The binder covered a patch of strands and adjoining loops, with a short stretch of helix, on a PemK/MazF family toxin from a type II toxin-antitoxin system of Bacilli.

Target sequence: MSSNSQFIGELRTSRFKYFDVKTNKLAFKSRPVLIVGCEKEVGPCDFTVLPVSTISNPANIIPDFDIFISMQEFPTLNLSRDSYCRTSKVSTVHSKDVGTKKIATLKDIYPELYHEIQTKFNLFSNSLF

The starting design was a helical minibinder of 63 residues: QKITWEELIFLFDFLFERDELTDEEINFFWWFGWRNDGDEDAENSPDFQRLVRILRERAAELQ

Computed backbone of the complex, before any changes:
């Protein structure tokens, strides 16, 4: 088994649950996440991730930290819809909750986008505390 | 006739938390959910029907 750091810079699916107000029920979806860190080098661990998702309500867009990812501009990311990388919505997920089928190695195929994501996250993180 | 996303999610969670799904099954479900988010016709698709069948059969094997 290789090092967990090999996943850094990859897009993969991760599950999440939400309450769907239209149906008044719990719902479950998966979404792409960009893996940006790992807790330890070997074995099951937590990953630090940024979500890559649609934002259906424009009022929820955070211009300082949400990075628009157009399928037209980034066709080899294998995304199904125009999406946002939400750099201020950082979270952790256990490696069990991350899909084993890679969506794309974003860091390698679009290094300028990856750098922009890192810059926006660093701006966000410097605004905390 | 009303196999809903709620039933599918319940079946998936039941099996997933018990380690009763293969990586291929997990990825199929998560990619399907991601790719078909917001598509009202997705419940009628062959992929949805296949996913439901897989999850029901696996759950039945545990009972």
């Amino acid at each position: 088994m290789s090092s967990n750091s090999q996943f850094i810079g990859e897009l993969r699916t991760s599950r999440f649950k939400y309450f769907d107000v239209k149906t008044n029920k719990l719902a479950f979806k998966s979404r792409p996440v960009l893996i940006v860190g790992c807790e330890k080098e070997v074995g099951p661990c937590d990953f630090t991730v940024l979500p890559v998702s649609t934002i259906s309500n424009p009022a929820n867009i955070i211009p300082d930290f949400d990075i628009f990812i157009s399928m037209q501009e980034f066709p080899t990311l294998n995304l199904s819809r125009d999406s946002y990388c939400r750099t201020s919505k950082v979270s952790t997920v256990h490696s069990k909750d991350v899909g084993t089928k890679k969506i794309a190695t974003l860091k390698d195929i679009y290094p300028e986008l990856y750098h922009e994501i890192q810059t926006k996250f660093n701006l966000f993180s410097n605004s905390l505390f | 006739q009303k196999i809903t996303w709620e039933e599918l999610i319940f079946l998936f969670d039941f099996l997933f938390e018990r380690d009763e799904l293969t990586d291929e099954e997990i990825n199929f479900f998560w990619w399907f959910g991601w790719r078909n988010d917001g598509d009202e016709d997705a419940e009628n698709s062959p992929d949805f029907q296949r996913l439901v069948r897989i999850l029901r059969e696996r759950a039945a094997e545990l009972q």

All structures were computed, and whether a mutation strengthened, weakened or preserved binding was likewise calculated rather than measured. Each variant was built on and compared with the incumbent, the best design so far.

The mutation p.Asn27Asp altered a residue in the binder's second helix that hydrogen-bonded to target Thr100 and to the backbone of Thr100 and Lys101. Predicted affinity decreased sharply. No reliable bound arrangement emerged, so contacts could not explain the loss.

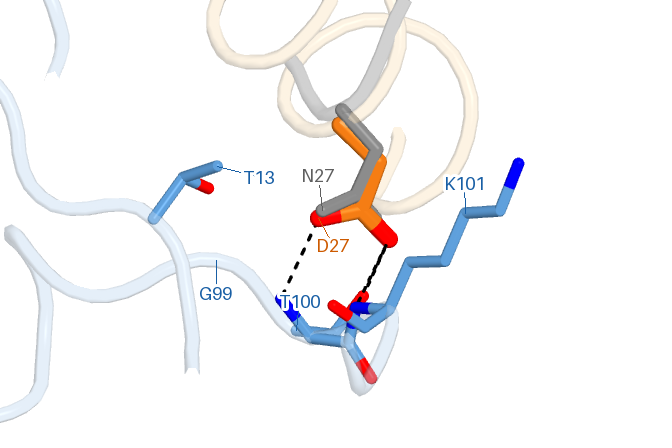
The p.Asn27Asp site beside target Gly99, Thr100 and Lys101, with the old side chain gray, the new one orange and target residues blue. Here and below, any dashes link polar atoms that lie close in one sampled model; a bond that most other predictions lack is treated as absent in the text.

Further along that helix, p.Gly33Gln replaced a glycine that only grazed target Ser30. Computed binding went up greatly, and the variant became the incumbent. Gln33 hydrogen-bonded to target Ser30 and the Phe28 backbone and lay against Lys29. Its amide probably satisfied polar groups along this strand, outweighing lost contacts that included those of binder Ile9 and Phe29 with target Phe28.

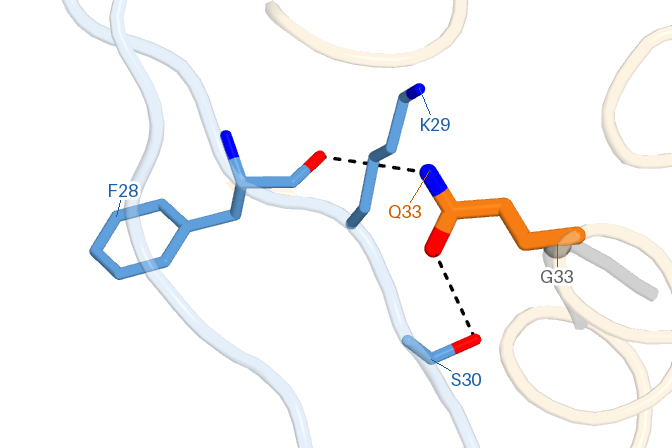
The p.Gly33Gln mutation with target Phe28, Lys29 and Ser30.

The next variant combined p.Ile26Lys and p.Trp31Phe, both in the second helix. Ile26 had no lasting target contact, while Trp31 rested on target Thr13, Lys101 and Ile103. The pair was predicted to bind more tightly, and both mutations were carried forward. Phe31 kept the same partners and Lys26 found none. The smaller ring may have fitted better, but neither mutation was tested alone.

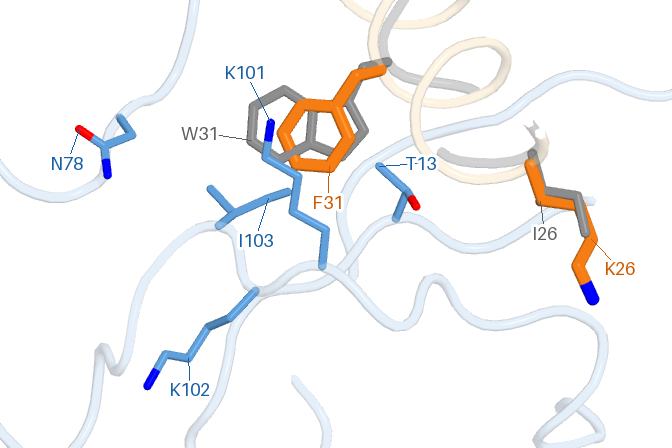
The p.Trp31Phe and p.Ile26Lys mutations, with target Thr13, Lys101 and Ile103.

With p.Gln33Tyr, a ring replaced the glutamine, which now hydrogen-bonded to target Ser30 and the backbone of both Phe28 and Ser30. Computed binding went down steeply. Tyr33 leaned on target Lys29 and Ser30 without those bonds, and binder Asp37 lost its salt bridge to Lys29. Bulk apparently could not substitute for the amide.

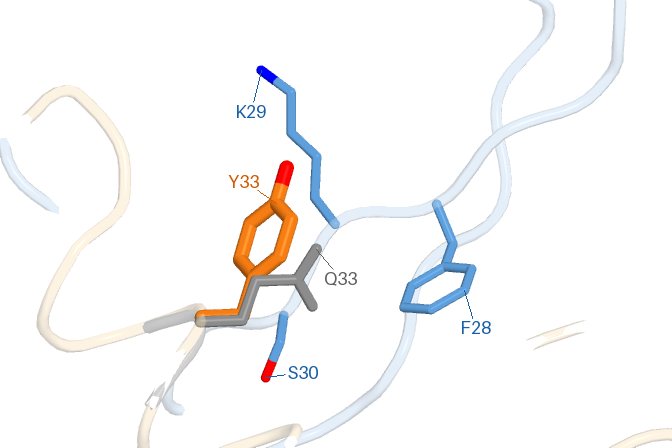
The p.Gln33Tyr mutation with target Phe28, Lys29 and Ser30.

In a binder loop, p.Glu20Ala shortened a side chain with no persistent target partner. Predicted affinity was essentially unchanged, and the incumbent stayed. Ala20 also made no steady contact, suggesting that the charge had contributed little.

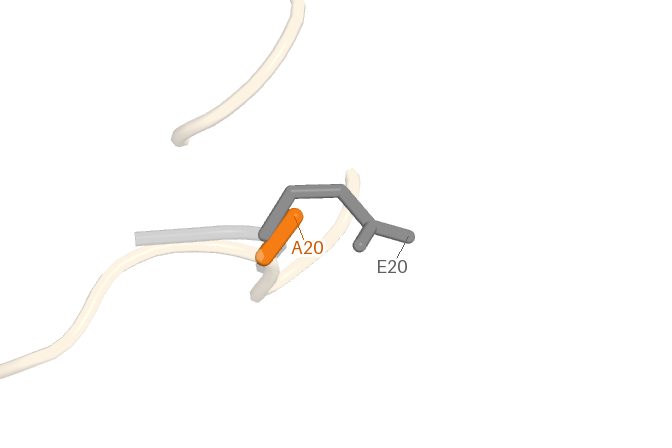
The p.Glu20Ala site, with no target residue close enough to draw.

Another variant paired p.Phe10Glu, at a first-helix position without steady target contact, with p.Asn27Asp, at the asparagine bonded to target Thr100 and Lys101. Computed binding held level, and neither was kept. Glu10 found no partner, while Asp27 preserved the hydrogen bonds and also touched target Gly99. The improved interface may have tolerated an aspartate that the starting design could not.

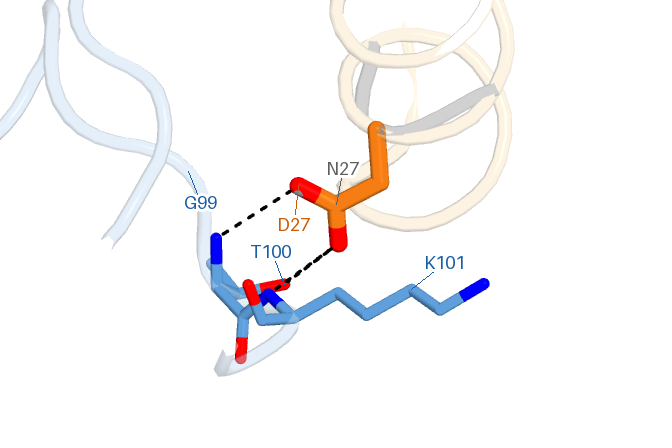
The p.Asn27Asp mutation with target Gly99, Thr100 and Lys101.

Together, p.Asp13Gly and p.Glu17Asp changed two first-helix acids that each formed a salt bridge with target Arg15. This variant was predicted to bind more weakly. Gly13 made no stable contact, the shorter Asp17 scarcely reached Arg15, and binder Gln33 lost a hydrogen bond to target Ser30. Losing the charge pairs was the likely cause, though glycine may also have loosened the helix.

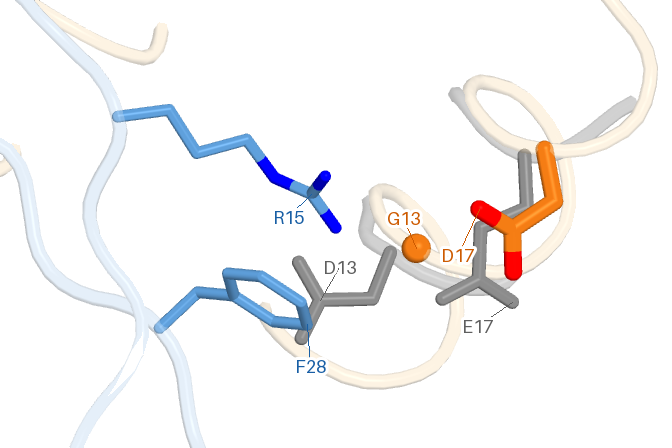
The p.Asp13Gly and p.Glu17Asp mutations with target Arg15 and Phe28.

In the binder's fourth helix, p.Glu57Arg reversed a charge that lay away from the target. Predicted affinity barely moved, and the mutation was left behind. Arg57 was presumably just as far out of reach.

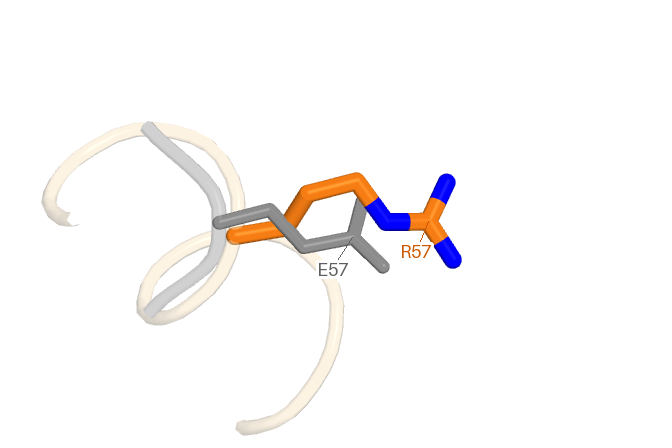
The p.Glu57Arg site, with no target residue near enough to show.

The mutation p.Phe31Glu put an acid in place of the binder ring resting on target Thr13, Lys101 and Ile103. Computed binding went down. Glu31 formed a salt bridge with Lys101 but gave up the packing, suggesting that covering this partly nonpolar patch was worth more than pairing with its charge.

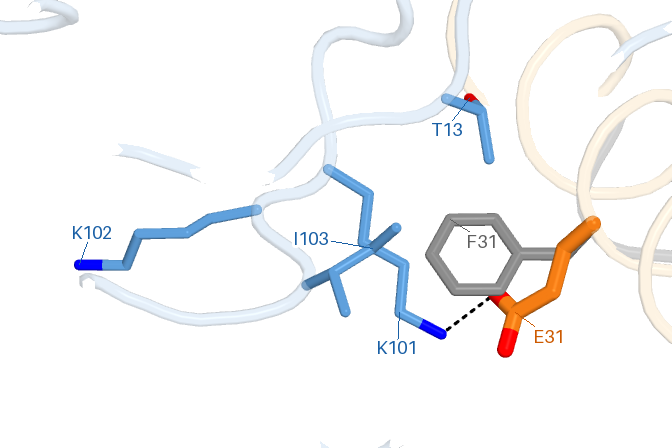
The p.Phe31Glu mutation with target Thr13, Lys101 and Ile103.

Next, p.Glu6Lys, at a first-helix position with no steady contact in the incumbent, accompanied p.Asn27Asp, at the site facing target Thr100 and Lys101. Predicted affinity stayed about the same, and the incumbent stood. Lys6 engaged nothing consistently, and Asp27 again kept the hydrogen bonds, supporting the idea that either side chain could serve in this background.

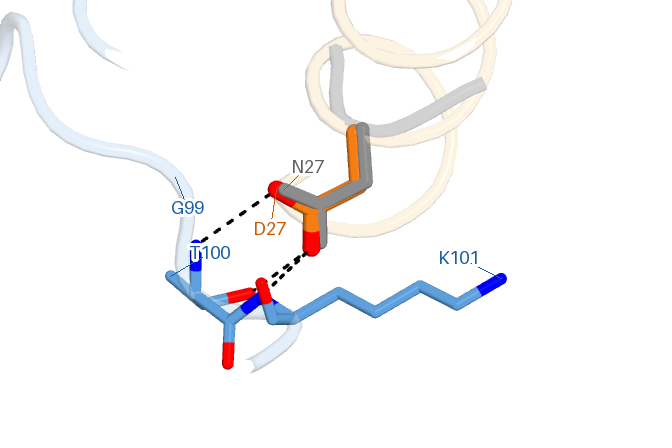
The p.Asn27Asp mutation facing target Gly99, Thr100 and Lys101.

Two binder aromatics changed in p.Phe16Gln and p.Trp34Tyr. Phe16 had lain against target Arg15 and Lys96, and Trp34 against Pro32, Leu79 and Ile103, with its backbone bonded to Arg81. The variant was predicted to bind far more weakly. The complex could not be modelled with confidence. Reduced nonpolar burial was a plausible cause, but the two mutations' shares could not be separated.

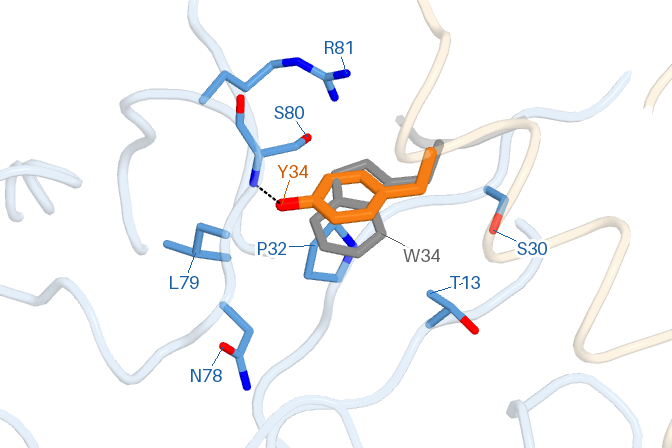
The p.Trp34Tyr mutation with target residues including Pro32, Leu79 and Arg81.

A further variant joined p.Glu6Lys, at the unengaged first-helix site, to p.Trp30Leu, at a binder tryptophan spanning target Thr13, Arg15, Ser30, Asp97 and Gly99. Predicted affinity decreased. Lys6 touched target Thr23, while Leu30 no longer reached Asp97 or Gly99. The binder's first helix gained contact with target Phe28, but a Gln33 hydrogen bond and the Asp37 salt bridge disappeared. Since Lys6 had been tolerated in another pairing, the smaller Leu30 was the likelier cause.

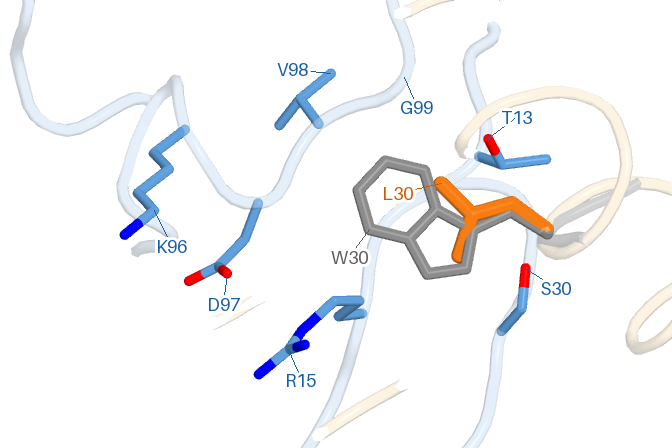
The p.Trp30Leu mutation with target Thr13, Arg15, Ser30, Asp97 and Gly99.

Late in the second helix, p.Arg35Glu replaced an arginine that hydrogen-bonded to the target Asn78 backbone and lay along Ser80. Computed binding fell. Of the arginine's contacts, Glu35 kept only the bond from its own backbone to target Arg81, probably because a shorter, acidic side chain could not donate to a backbone carbonyl.

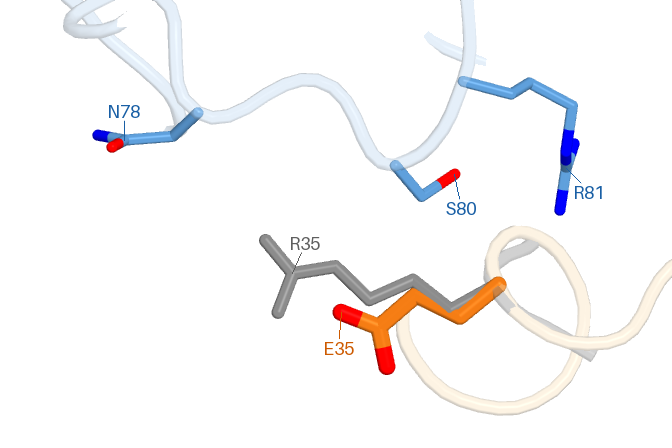
The p.Arg35Glu mutation with target Asn78, Ser80 and Arg81.

On its own, p.Phe10Glu changed the first-helix ring that lacked a steady partner. Predicted affinity showed no real change, and the mutation was not retained. Glu10 merely brushed target Lys25, as suited a peripheral position. Binder Gln33 lost one hydrogen bond to target Ser30 at no evident cost.

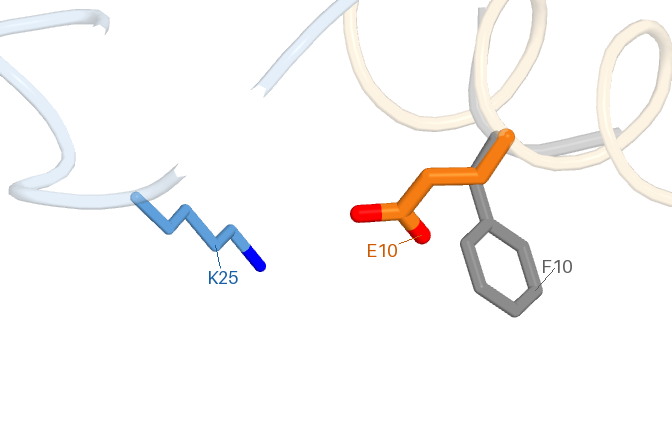
The p.Phe10Glu mutation near target Lys25.

With p.Phe31Tyr, a hydroxyl was added to the binder ring lying on target Thr13, Lys101 and Ile103. Computed binding remained similar, so Phe31 stayed. Tyr31 kept the packing and added hydrogen bonds to the backbone of target Lys101 and Lys102, while binder Gln33 lost one to Ser30. The new bonds may only have repaid the cost of taking the hydroxyl out of water.

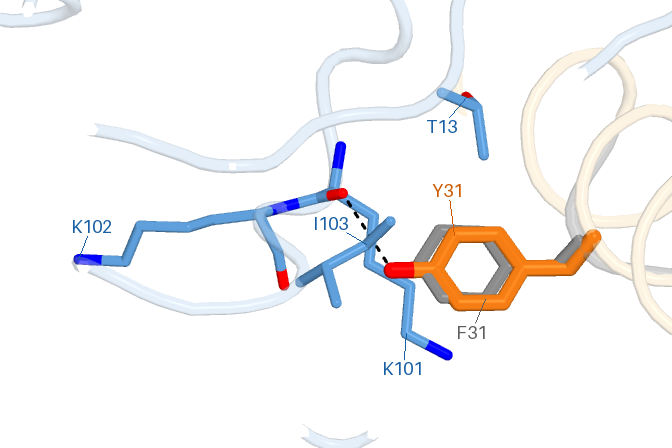
The p.Phe31Tyr mutation with target Thr13, Lys101, Lys102 and Ile103.

In p.Phe12Met with p.Gln33Val, the binder exchanged a first-helix ring that skimmed target Arg15 and the glutamine bonded to Phe28 and Ser30. Predicted affinity decreased. Both new side chains touched target Phe28, and Val33 also met Ser30, but the amide's hydrogen bonds vanished and binder Trp30 lost packing against target Ser30, Asp97 and Gly99. As with tyrosine, losing the amide probably hurt, although Met12 may have contributed.

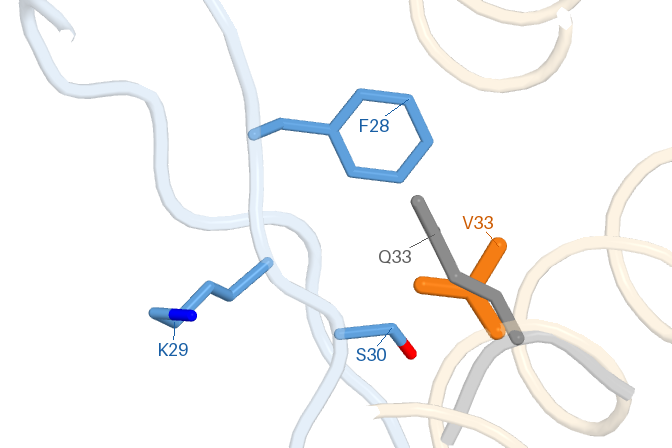
The p.Gln33Val mutation with target Phe28, Lys29 and Ser30.

The best design carried p.Ile26Lys, p.Trp31Phe and p.Gly33Gln, and was predicted to bind far more tightly than the starting design, through a confidently modelled interface.

Its sequence was: QKITWEELIFLFDFLFERDELTDEEKNFFWFFQWRNDGDEDAENSPDFQRLVRILRERAAELQ

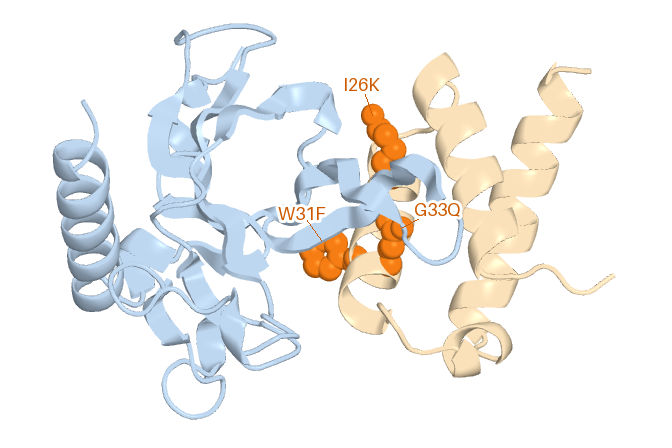
The whole final complex, with the target pale blue, the binder pale orange and the side chains that differ from the start as orange spheres.

The predictions favored a binder whose second helix combined aromatic packing with hydrogen bonds to the target's backbone. The clearest gain came from glutamine at binder position 33, facing target Phe28 to Ser30. Position 31 suited phenylalanine or tyrosine over target Thr13, Lys101 and Ile103, and position 35 suited arginine reaching Asn78. Paired mutations suggested keeping binder Trp30, Trp34 and Phe16 for their broad packing, and Asp13 and Glu17 for their salt bridges to target Arg15. Asparagine was the safer choice at binder position 27, since aspartate was tolerated only in the improved design, while positions 10, 20 and 57 accepted the changes tried. The computed outcomes argued against glycine, tyrosine or valine at 33, glutamate at 31 or 35, shrinking the aromatics at 16, 30 and 34, and leaving target Arg15 without its acidic partners.